A phenylalanine, an oily aromatic ring exposed in a loop, is the landmark of this binding site. It belongs to a thioesterase domain-containing protein from Pseudonocardiaceae, and an 80-residue minibinder is modelled against it. No affinity has been measured for any design here: structures and outcomes alike are computed predictions.

Target sequence: MTVARYFDEVVDQLTLAGIDVTTMDIDISFAQPMRGQLLTDPGTVLRWREDLGWSTGRRSTGPSAHPTQVAGLLASG

Starting binder sequence: GNKEGEPLAVLKLIDDDDVEEYEFYSEEDVLKFLRKVVESPPLKRIIIKPIKKDISADSLDEIFKIIKEKKEKLEKEKKQ

Here is the predicted structure of the unmutated complex.
Amino acid sequence: MTVARYFDEVVDQLTLAGIDVTTMDIDISFAQPMRGQLLTDPGTVLRWREDLGWSTGRRSTGPSAHPTQVAGLLASG
Amino acid sequence: GNKEGEPLAVLKLIDDDDVEEYEFYSEEDVLKFLRKVVESPPLKRIIIKPIKKDISADSLDEIFKIIKEKKEKLEKEKKQ
């Protein structure tokens, strides 16, 4: 699964959870792990690093997190 | 919602102190540009901002395969 496909699946899961993604950034460095971020309509930013996974600053997954786990970061629970 | 005059995607090419920003209004132009950049040395840092979901994941998949190959080659060259 490529990074583009993975981001699409995360956005799909966020949409299913009622959360709109307004901005997506995919930051490619050839010497460093790739990074990205999603800005959501509530205003929360999800930050991603290829080697660390997703983070909201307060909660995080590990690397290789399933898209449903990522959507769970923004849910109350 | 999309508005007229809004680009499909914005790309930023970053090379140390230099940042170049490009706006694209079609998927074909995005993919042609990305392919050229990722295939040309020196490999720059790239920020891809898809503004509209009109860019297909299958189309980007090819670009990311090239990126993966380049990253693997660079890692091998660093060990030599």

The landmark is the target's Phe30. Beside it runs a target strand, Thr23 to Ile28, in which acidic Asp25 and Asp27 alternate with oily Met24, Ile26 and Ile28. A target helix adds Arg5 between two further acids, Asp8 and Asp12. The starting binder, the first incumbent, answers with two elements. Its third strand (Arg45 to Pro50) pairs with the target strand through backbone hydrogen bonds at Ile46 and Ile48, while Arg45 and Lys49 form salt bridges with Asp27 and Asp25. Its second helix lays Phe64 among Val3, Ala4, Ile26, Ile28 and Met34, and Leu43, in the loop before the strand, covers Phe30.

The first variant is p.Arg45Gln + p.Leu60Val + p.Asp61Asn + p.Leu74Arg, and its predicted affinity is much lower. The incumbent stays. In it, Arg45 pairs with Asp27, and helix residues Leu60, Asp61 and Leu74 meet Ala4, Thr2 and Phe30. The variant's complex is not modelled reliably enough to read new contacts. Losing the charge at 45 may contribute, but four mutations arrive together and none can be singled out.

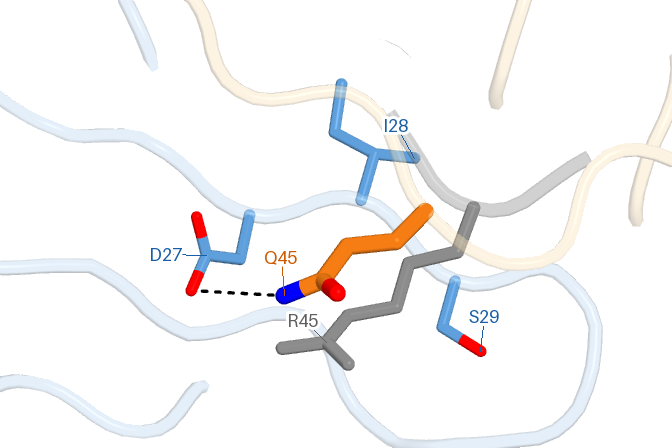
p.Arg45Gln, with the old side chain in gray, the new one in orange and the target's Asp27, Ile28 and Ser29 in blue. Each close-up shows one of several predicted models, with close polar atoms joined by dashes; a bond that most other predictions lack is treated as absent in the text.

Next comes p.Arg45Ser alone. Predicted affinity is again much lower, and the incumbent remains. The strand's arginine reaches Asp27, although the target's own Arg35 lies close by with the same charge. Serine is short and neutral, so it cannot replace the salt bridge, which probably matters here. The model gives no dependable placement for it.

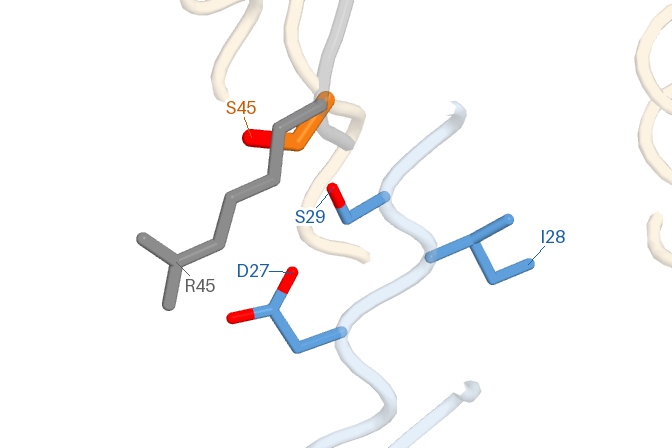
p.Arg45Ser beside the target's Asp27, Ile28 and Ser29.

The same position then receives p.Arg45Trp, and predicted affinity is essentially unchanged, so the incumbent is kept. The salt bridge with Asp27 is gone, yet Trp45 lies against the target's Ile28 and its backbone bonds to that residue's backbone. A broad aromatic surface plausibly makes up for the missing charge, even though Val38 and Leu43 lose their contact with Phe30.

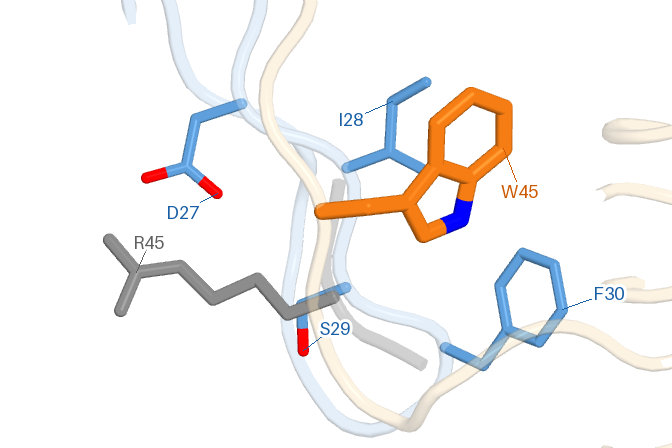
p.Arg45Trp with the target's Asp27, Ile28, Ser29 and Phe30.

In the second helix, the mutation is p.Lys68Glu, and predicted affinity is lower. The incumbent stands. Lys68 has no steady partner on the target, and the pose with Glu68 is too uncertain to show whether it finds one. The contacts therefore leave this result unexplained.

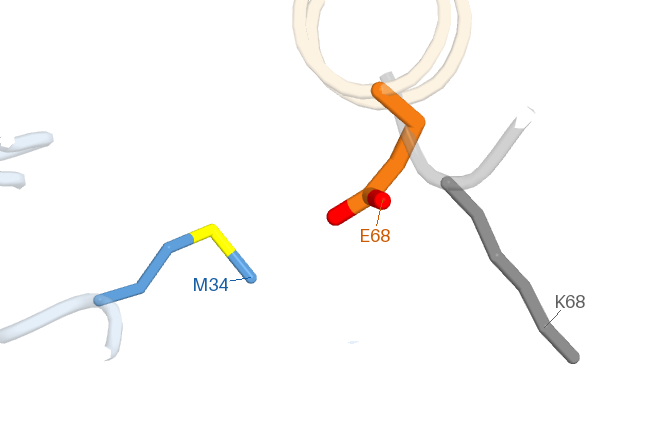
p.Lys68Glu near the target's Met34.

Back in the strand, p.Ile46Arg gives a much lower predicted affinity, and it is not carried forward. Ile46 pairs backbone to backbone with the target's Ile28, with Phe30 nearby. No trustworthy pose exists for Arg46, but a long charged side chain is likely a poor match for such oily neighbors.

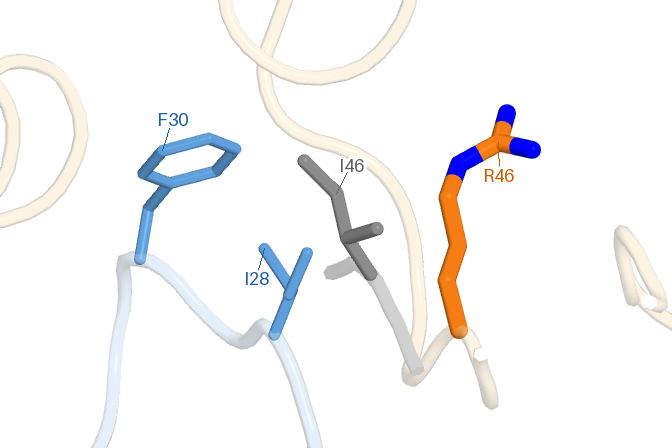
p.Ile46Arg facing the target's Ile28 and Phe30.

The next variant is p.Ala57Val, at the start of the second helix, and its predicted affinity is much higher. It becomes the incumbent. Ala57 touches only the target's Arg5; Val57 covers both Arg5 and Asp8. The larger side chain probably fills space that alanine leaves open. Nearby, the binder's Asp61 now forms a salt bridge with Arg5. As the only mutation, p.Ala57Val accounts for the whole predicted gain.

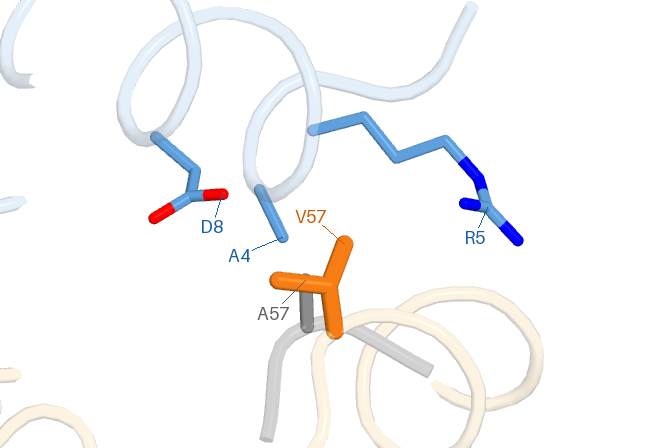
p.Ala57Val with the target's Ala4, Arg5 and Asp8.

On this new background, p.Leu43Thr + p.Ile46Val + p.Lys53Arg has lower predicted affinity, and the incumbent holds. Thr43 makes only slight contact with Phe30, which Leu43 covers well. Val46 keeps the backbone pairing with Ile28 but leans toward Phe30 instead. Arg53, in the loop after the strand, gains salt bridges with Asp8 and Asp12. The weaker cover over Phe30 may outweigh that gain, though the three mutations are not separated.

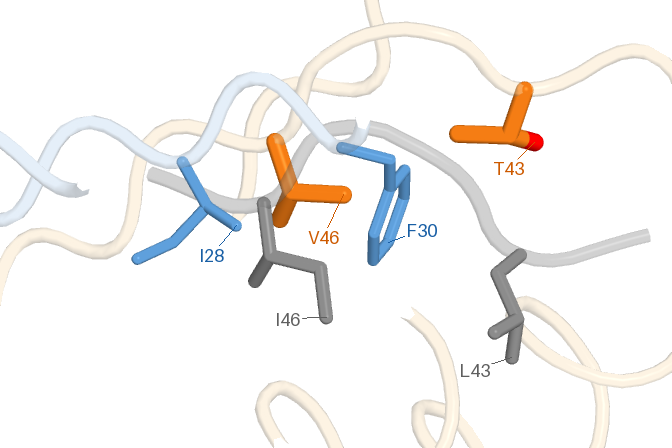
p.Leu43Thr and p.Ile46Val around the target's Ile28 and Phe30.

Three neighboring strand positions change in p.Ile48Val + p.Lys49Arg + p.Pro50Val, and predicted affinity barely moves. The incumbent stays. Val48 keeps its backbone bond to Ile26 but loses contact with Ile28; Arg49 keeps the salt bridge with Asp25; Val50 still covers Met24 and adds a backbone bond to it. Against these, Asp61 loses its salt bridge with Arg5. Gains and losses seem to offset one another.

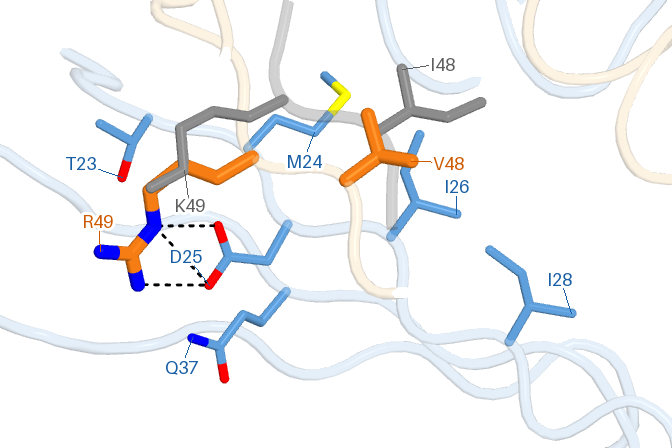
p.Ile48Val and p.Lys49Arg with the target's Thr23, Met24, Asp25, Ile26, Ile28 and Gln37.

In the loop leading into the strand, p.Lys44Met brings a much lower predicted affinity, and the incumbent is retained. Lys44 only grazes Ile28 and Phe30, and Met44 does much the same, with Ser29 added. Nothing in the contacts accounts for so large a drop.

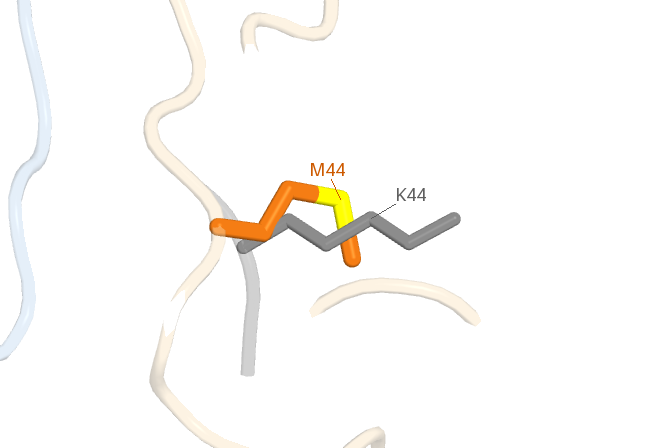
p.Lys44Met, with no target residue close enough to be drawn.

The following variant combines p.Ile46Val + p.Lys49Arg + p.Asp58Glu, and predicted affinity is about level, so the incumbent does not change. Val46 preserves the backbone pairing with Ile28 while giving up side-chain contact. Arg49 holds Asp25 and also reaches Thr23. In the helix, Asp58 has a salt bridge with the target's Arg5, but Glu58 only brushes it. The same charge on a longer side chain does not guarantee the same contact.

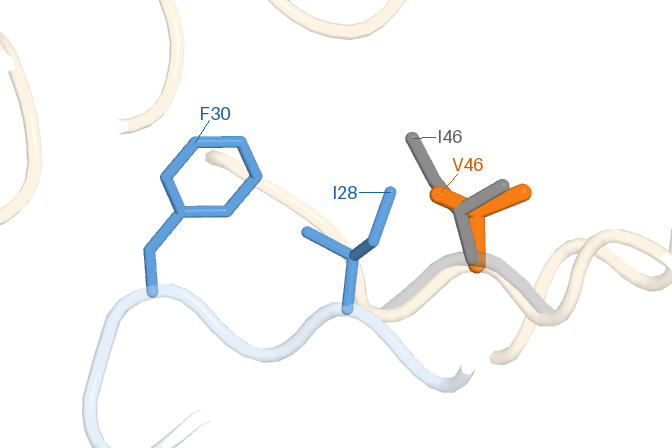
p.Ile46Val with the target's Ile28 and Phe30.

With p.Arg45His + p.Ile48Val + p.Glu75Gly, predicted affinity is much lower, and the incumbent stays. Arg45 pairs with Asp27, Ile48 lies against Ile28, and Glu75, late in the helix, has no steady partner. The new complex cannot be placed with confidence. Histidine is shorter than arginine and often neutral, so a weakened hold on Asp27 is a reasonable suspicion, not an isolated cause.

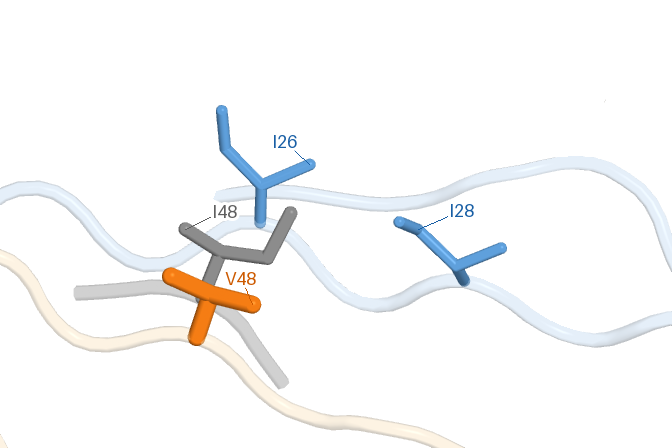
p.Ile48Val with the target's Ile26 and Ile28.

The loop mutation p.Leu43His lowers predicted affinity, and it is left behind. Leu43 rests on Phe30, whereas His43 scarcely meets it, and Val38 and Ile67 lose their contacts with the same ring. Histidine is more polar than leucine, which probably suits this oily spot less well.

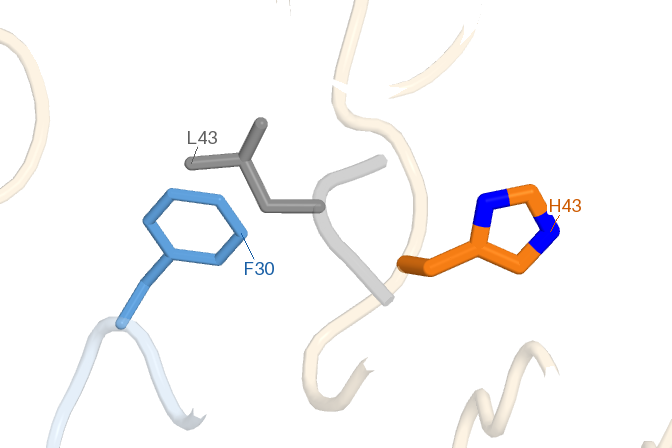
p.Leu43His beside the target's Phe30.

Next is p.Lys49Arg + p.Lys52Asn + p.Asp61Glu, whose predicted affinity is higher; all three mutations enter the incumbent. Arg49 keeps its salt bridge with Asp25 and gains contact with Thr23. Position 52, in the loop, has no steady target contact before or after. Glu61 retains the salt bridge with Arg5 and the contact with Thr2, though the hydrogen bond to Thr2 disappears. Lys53, itself unchanged, now pairs with Asp8. The preserved charges suit this site, but the gain belongs to the set.

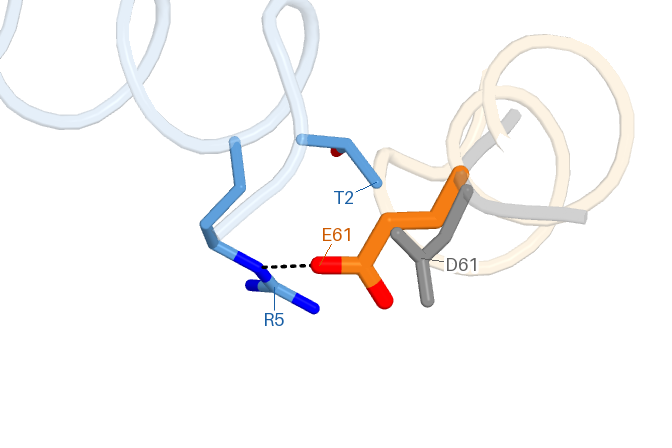
p.Asp61Glu with the target's Thr2 and Arg5.

Against this stronger background, p.Arg45Ser is tried again, and predicted affinity is still much lower. The incumbent keeps Arg45. This time the pose is readable: Ser45 makes a hydrogen bond to Asp27 and touches Ser29, but the salt bridge is missing. A neutral hydrogen bond is probably a poor substitute for opposite charges here.

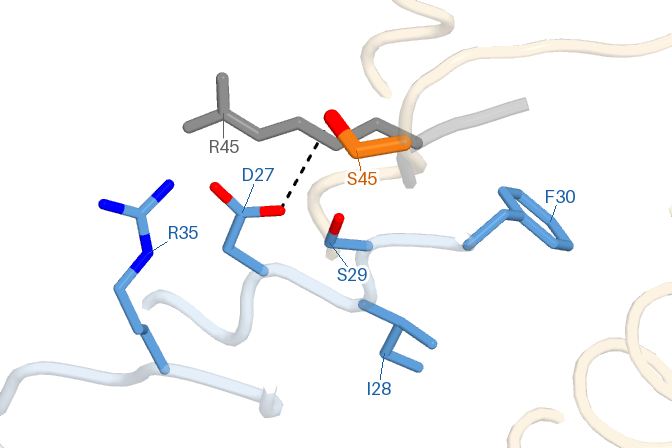
p.Arg45Ser with the target's Asp27, Ile28, Ser29, Phe30 and Arg35.

Four mutations follow together, p.Ile46Val + p.Lys53Arg + p.Lys68Glu + p.Leu74Val, and predicted affinity is higher. All four are carried forward. Val46 keeps both its backbone bond and its side-chain contact with Ile28. Arg53 retains salt bridges with Asp8 and Asp12, and its side chain adds a hydrogen bond to the backbone of Asp8. Glu68, replacing a lysine without a steady partner, meets Thr2 and Met34, and its side chain bonds to the backbone of Val3. Val74 touches Phe30 as lightly as Leu74 does. The added polar contacts plausibly help, but no single mutation earns the credit.

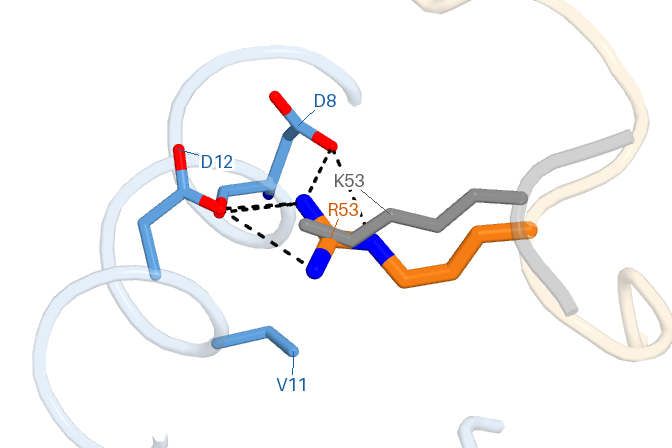
p.Lys53Arg with the target's Asp8, Val11 and Asp12.

The variant p.Pro50Val + p.Phe64Lys + p.Glu68Ala shows much lower predicted affinity, and the incumbent remains. Phe64 fills an oily pocket formed by Val3, Ala4, Ile26 and Ile28, also touching Thr2; Lys64 contacts only Met34. Ala68 loses every steady contact that Glu68 makes, while Val50 trades side-chain contact with Met24 for a backbone bond. Putting a charge in place of the aromatic ring is a likely contributor, not a proven one.

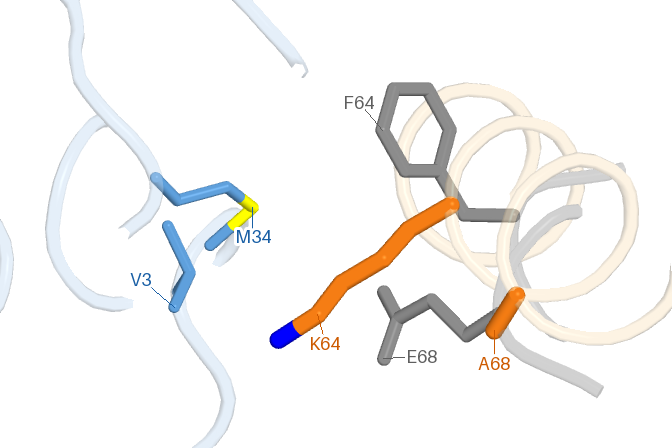
p.Phe64Lys and p.Glu68Ala near the target's Val3 and Met34, with the old binder laid onto the new pose.

At position 68 alone, p.Glu68Tyr gives much lower predicted affinity, and Glu68 is retained. Tyr68 is not idle: it covers Val3 and Met34 and forms a hydrogen bond to the target's Glu50. But the bond to the backbone of Val3 is lost, and Phe64 gives up Thr2 and Ile28. The bulkier side chain may disturb its neighbor's fit.

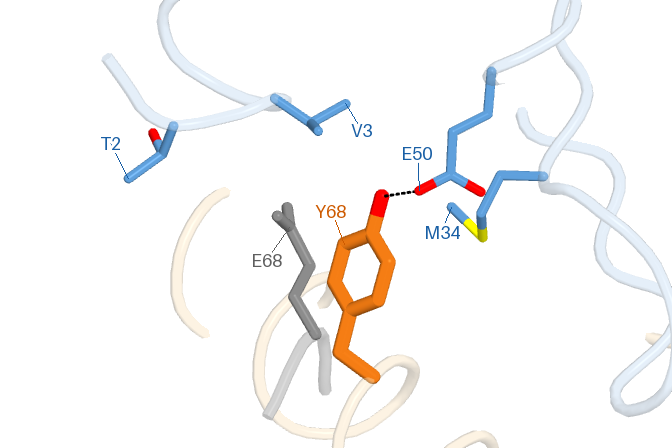
p.Glu68Tyr with the target's Thr2, Val3, Met34 and Glu50.

The last variant is p.Lys44Ile + p.Glu68Lys + p.Lys78His, and predicted affinity is much lower, leaving the incumbent in place. Ile44 gains a backbone bond to Phe30, but Lys68 loses all the steady contacts of Glu68. His78, near the helix end, has no steady partner, where Lys78 only grazes Phe30 and Ala31. Reversing the charge at 68 may hurt, although the mutations are not separated.

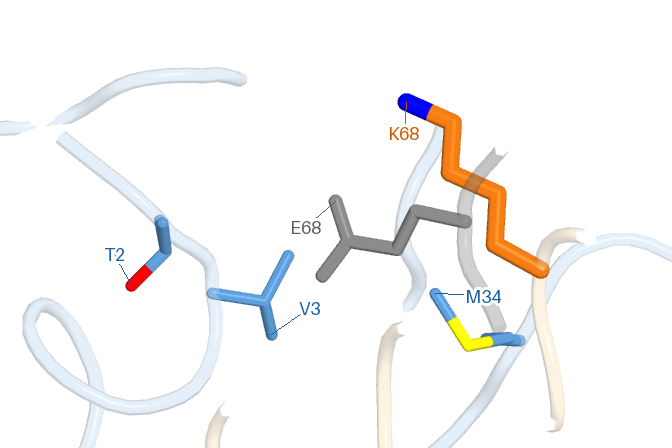
p.Glu68Lys with the target's Thr2, Val3 and Met34.

The overall best is therefore the incumbent that combines p.Ala57Val, p.Lys49Arg + p.Lys52Asn + p.Asp61Glu, and p.Ile46Val + p.Lys53Arg + p.Lys68Glu + p.Leu74Val. Its predicted affinity is much higher than that of the starting design.

Final binder sequence: GNKEGEPLAVLKLIDDDDVEEYEFYSEEDVLKFLRKVVESPPLKRVIIRPINRDISVDSLEEIFKIIEEKKEKVEKEKKQ

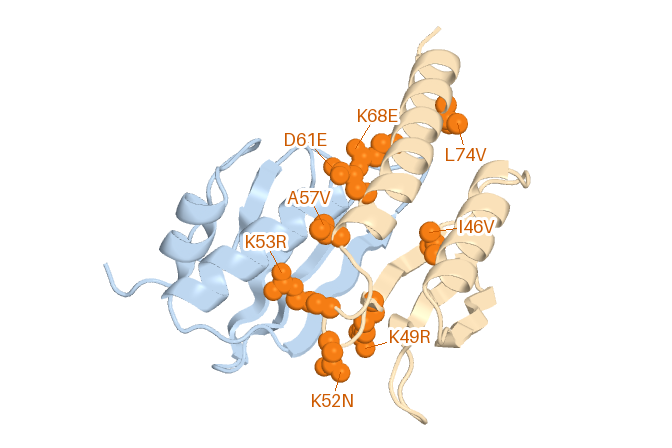
The whole final complex, with the target in pale blue, the binder in pale orange and the side chains that differ from the start as orange spheres.

For this target, the predictions favor a binder strand that pairs with Ile26 and Ile28 through its backbone and places positive charge opposite the acids. Arg45 serves Asp27: serine fails there on two backgrounds, and only tryptophan holds level. Arginine at 49 and 53 suits Asp25 and the Asp8–Asp12 pair, though its benefit is never isolated. Position 46 favors a nonpolar side chain; valine is tolerated within sets, while arginine is strongly disfavored.

Around Phe30, leucine at 43 is favored over histidine, and probably over threonine. Lys44 is best left alone, for reasons the contacts do not reveal. In the helix, valine at 57 has the clearest support, and acids at 58 and 61 answer Arg5. An aromatic ring at 64 appears to suit the oily pocket. Glutamate at 68 depends on context: alone in the starting design it lowers predicted affinity, but in the final background tyrosine is much worse, as are the sets that bring in alanine or lysine.

What to avoid, then, is charge against the oily patches, loss of the positive charge at 45 without a large aromatic replacement, and the assumption that a new contact always pays for the one it displaces.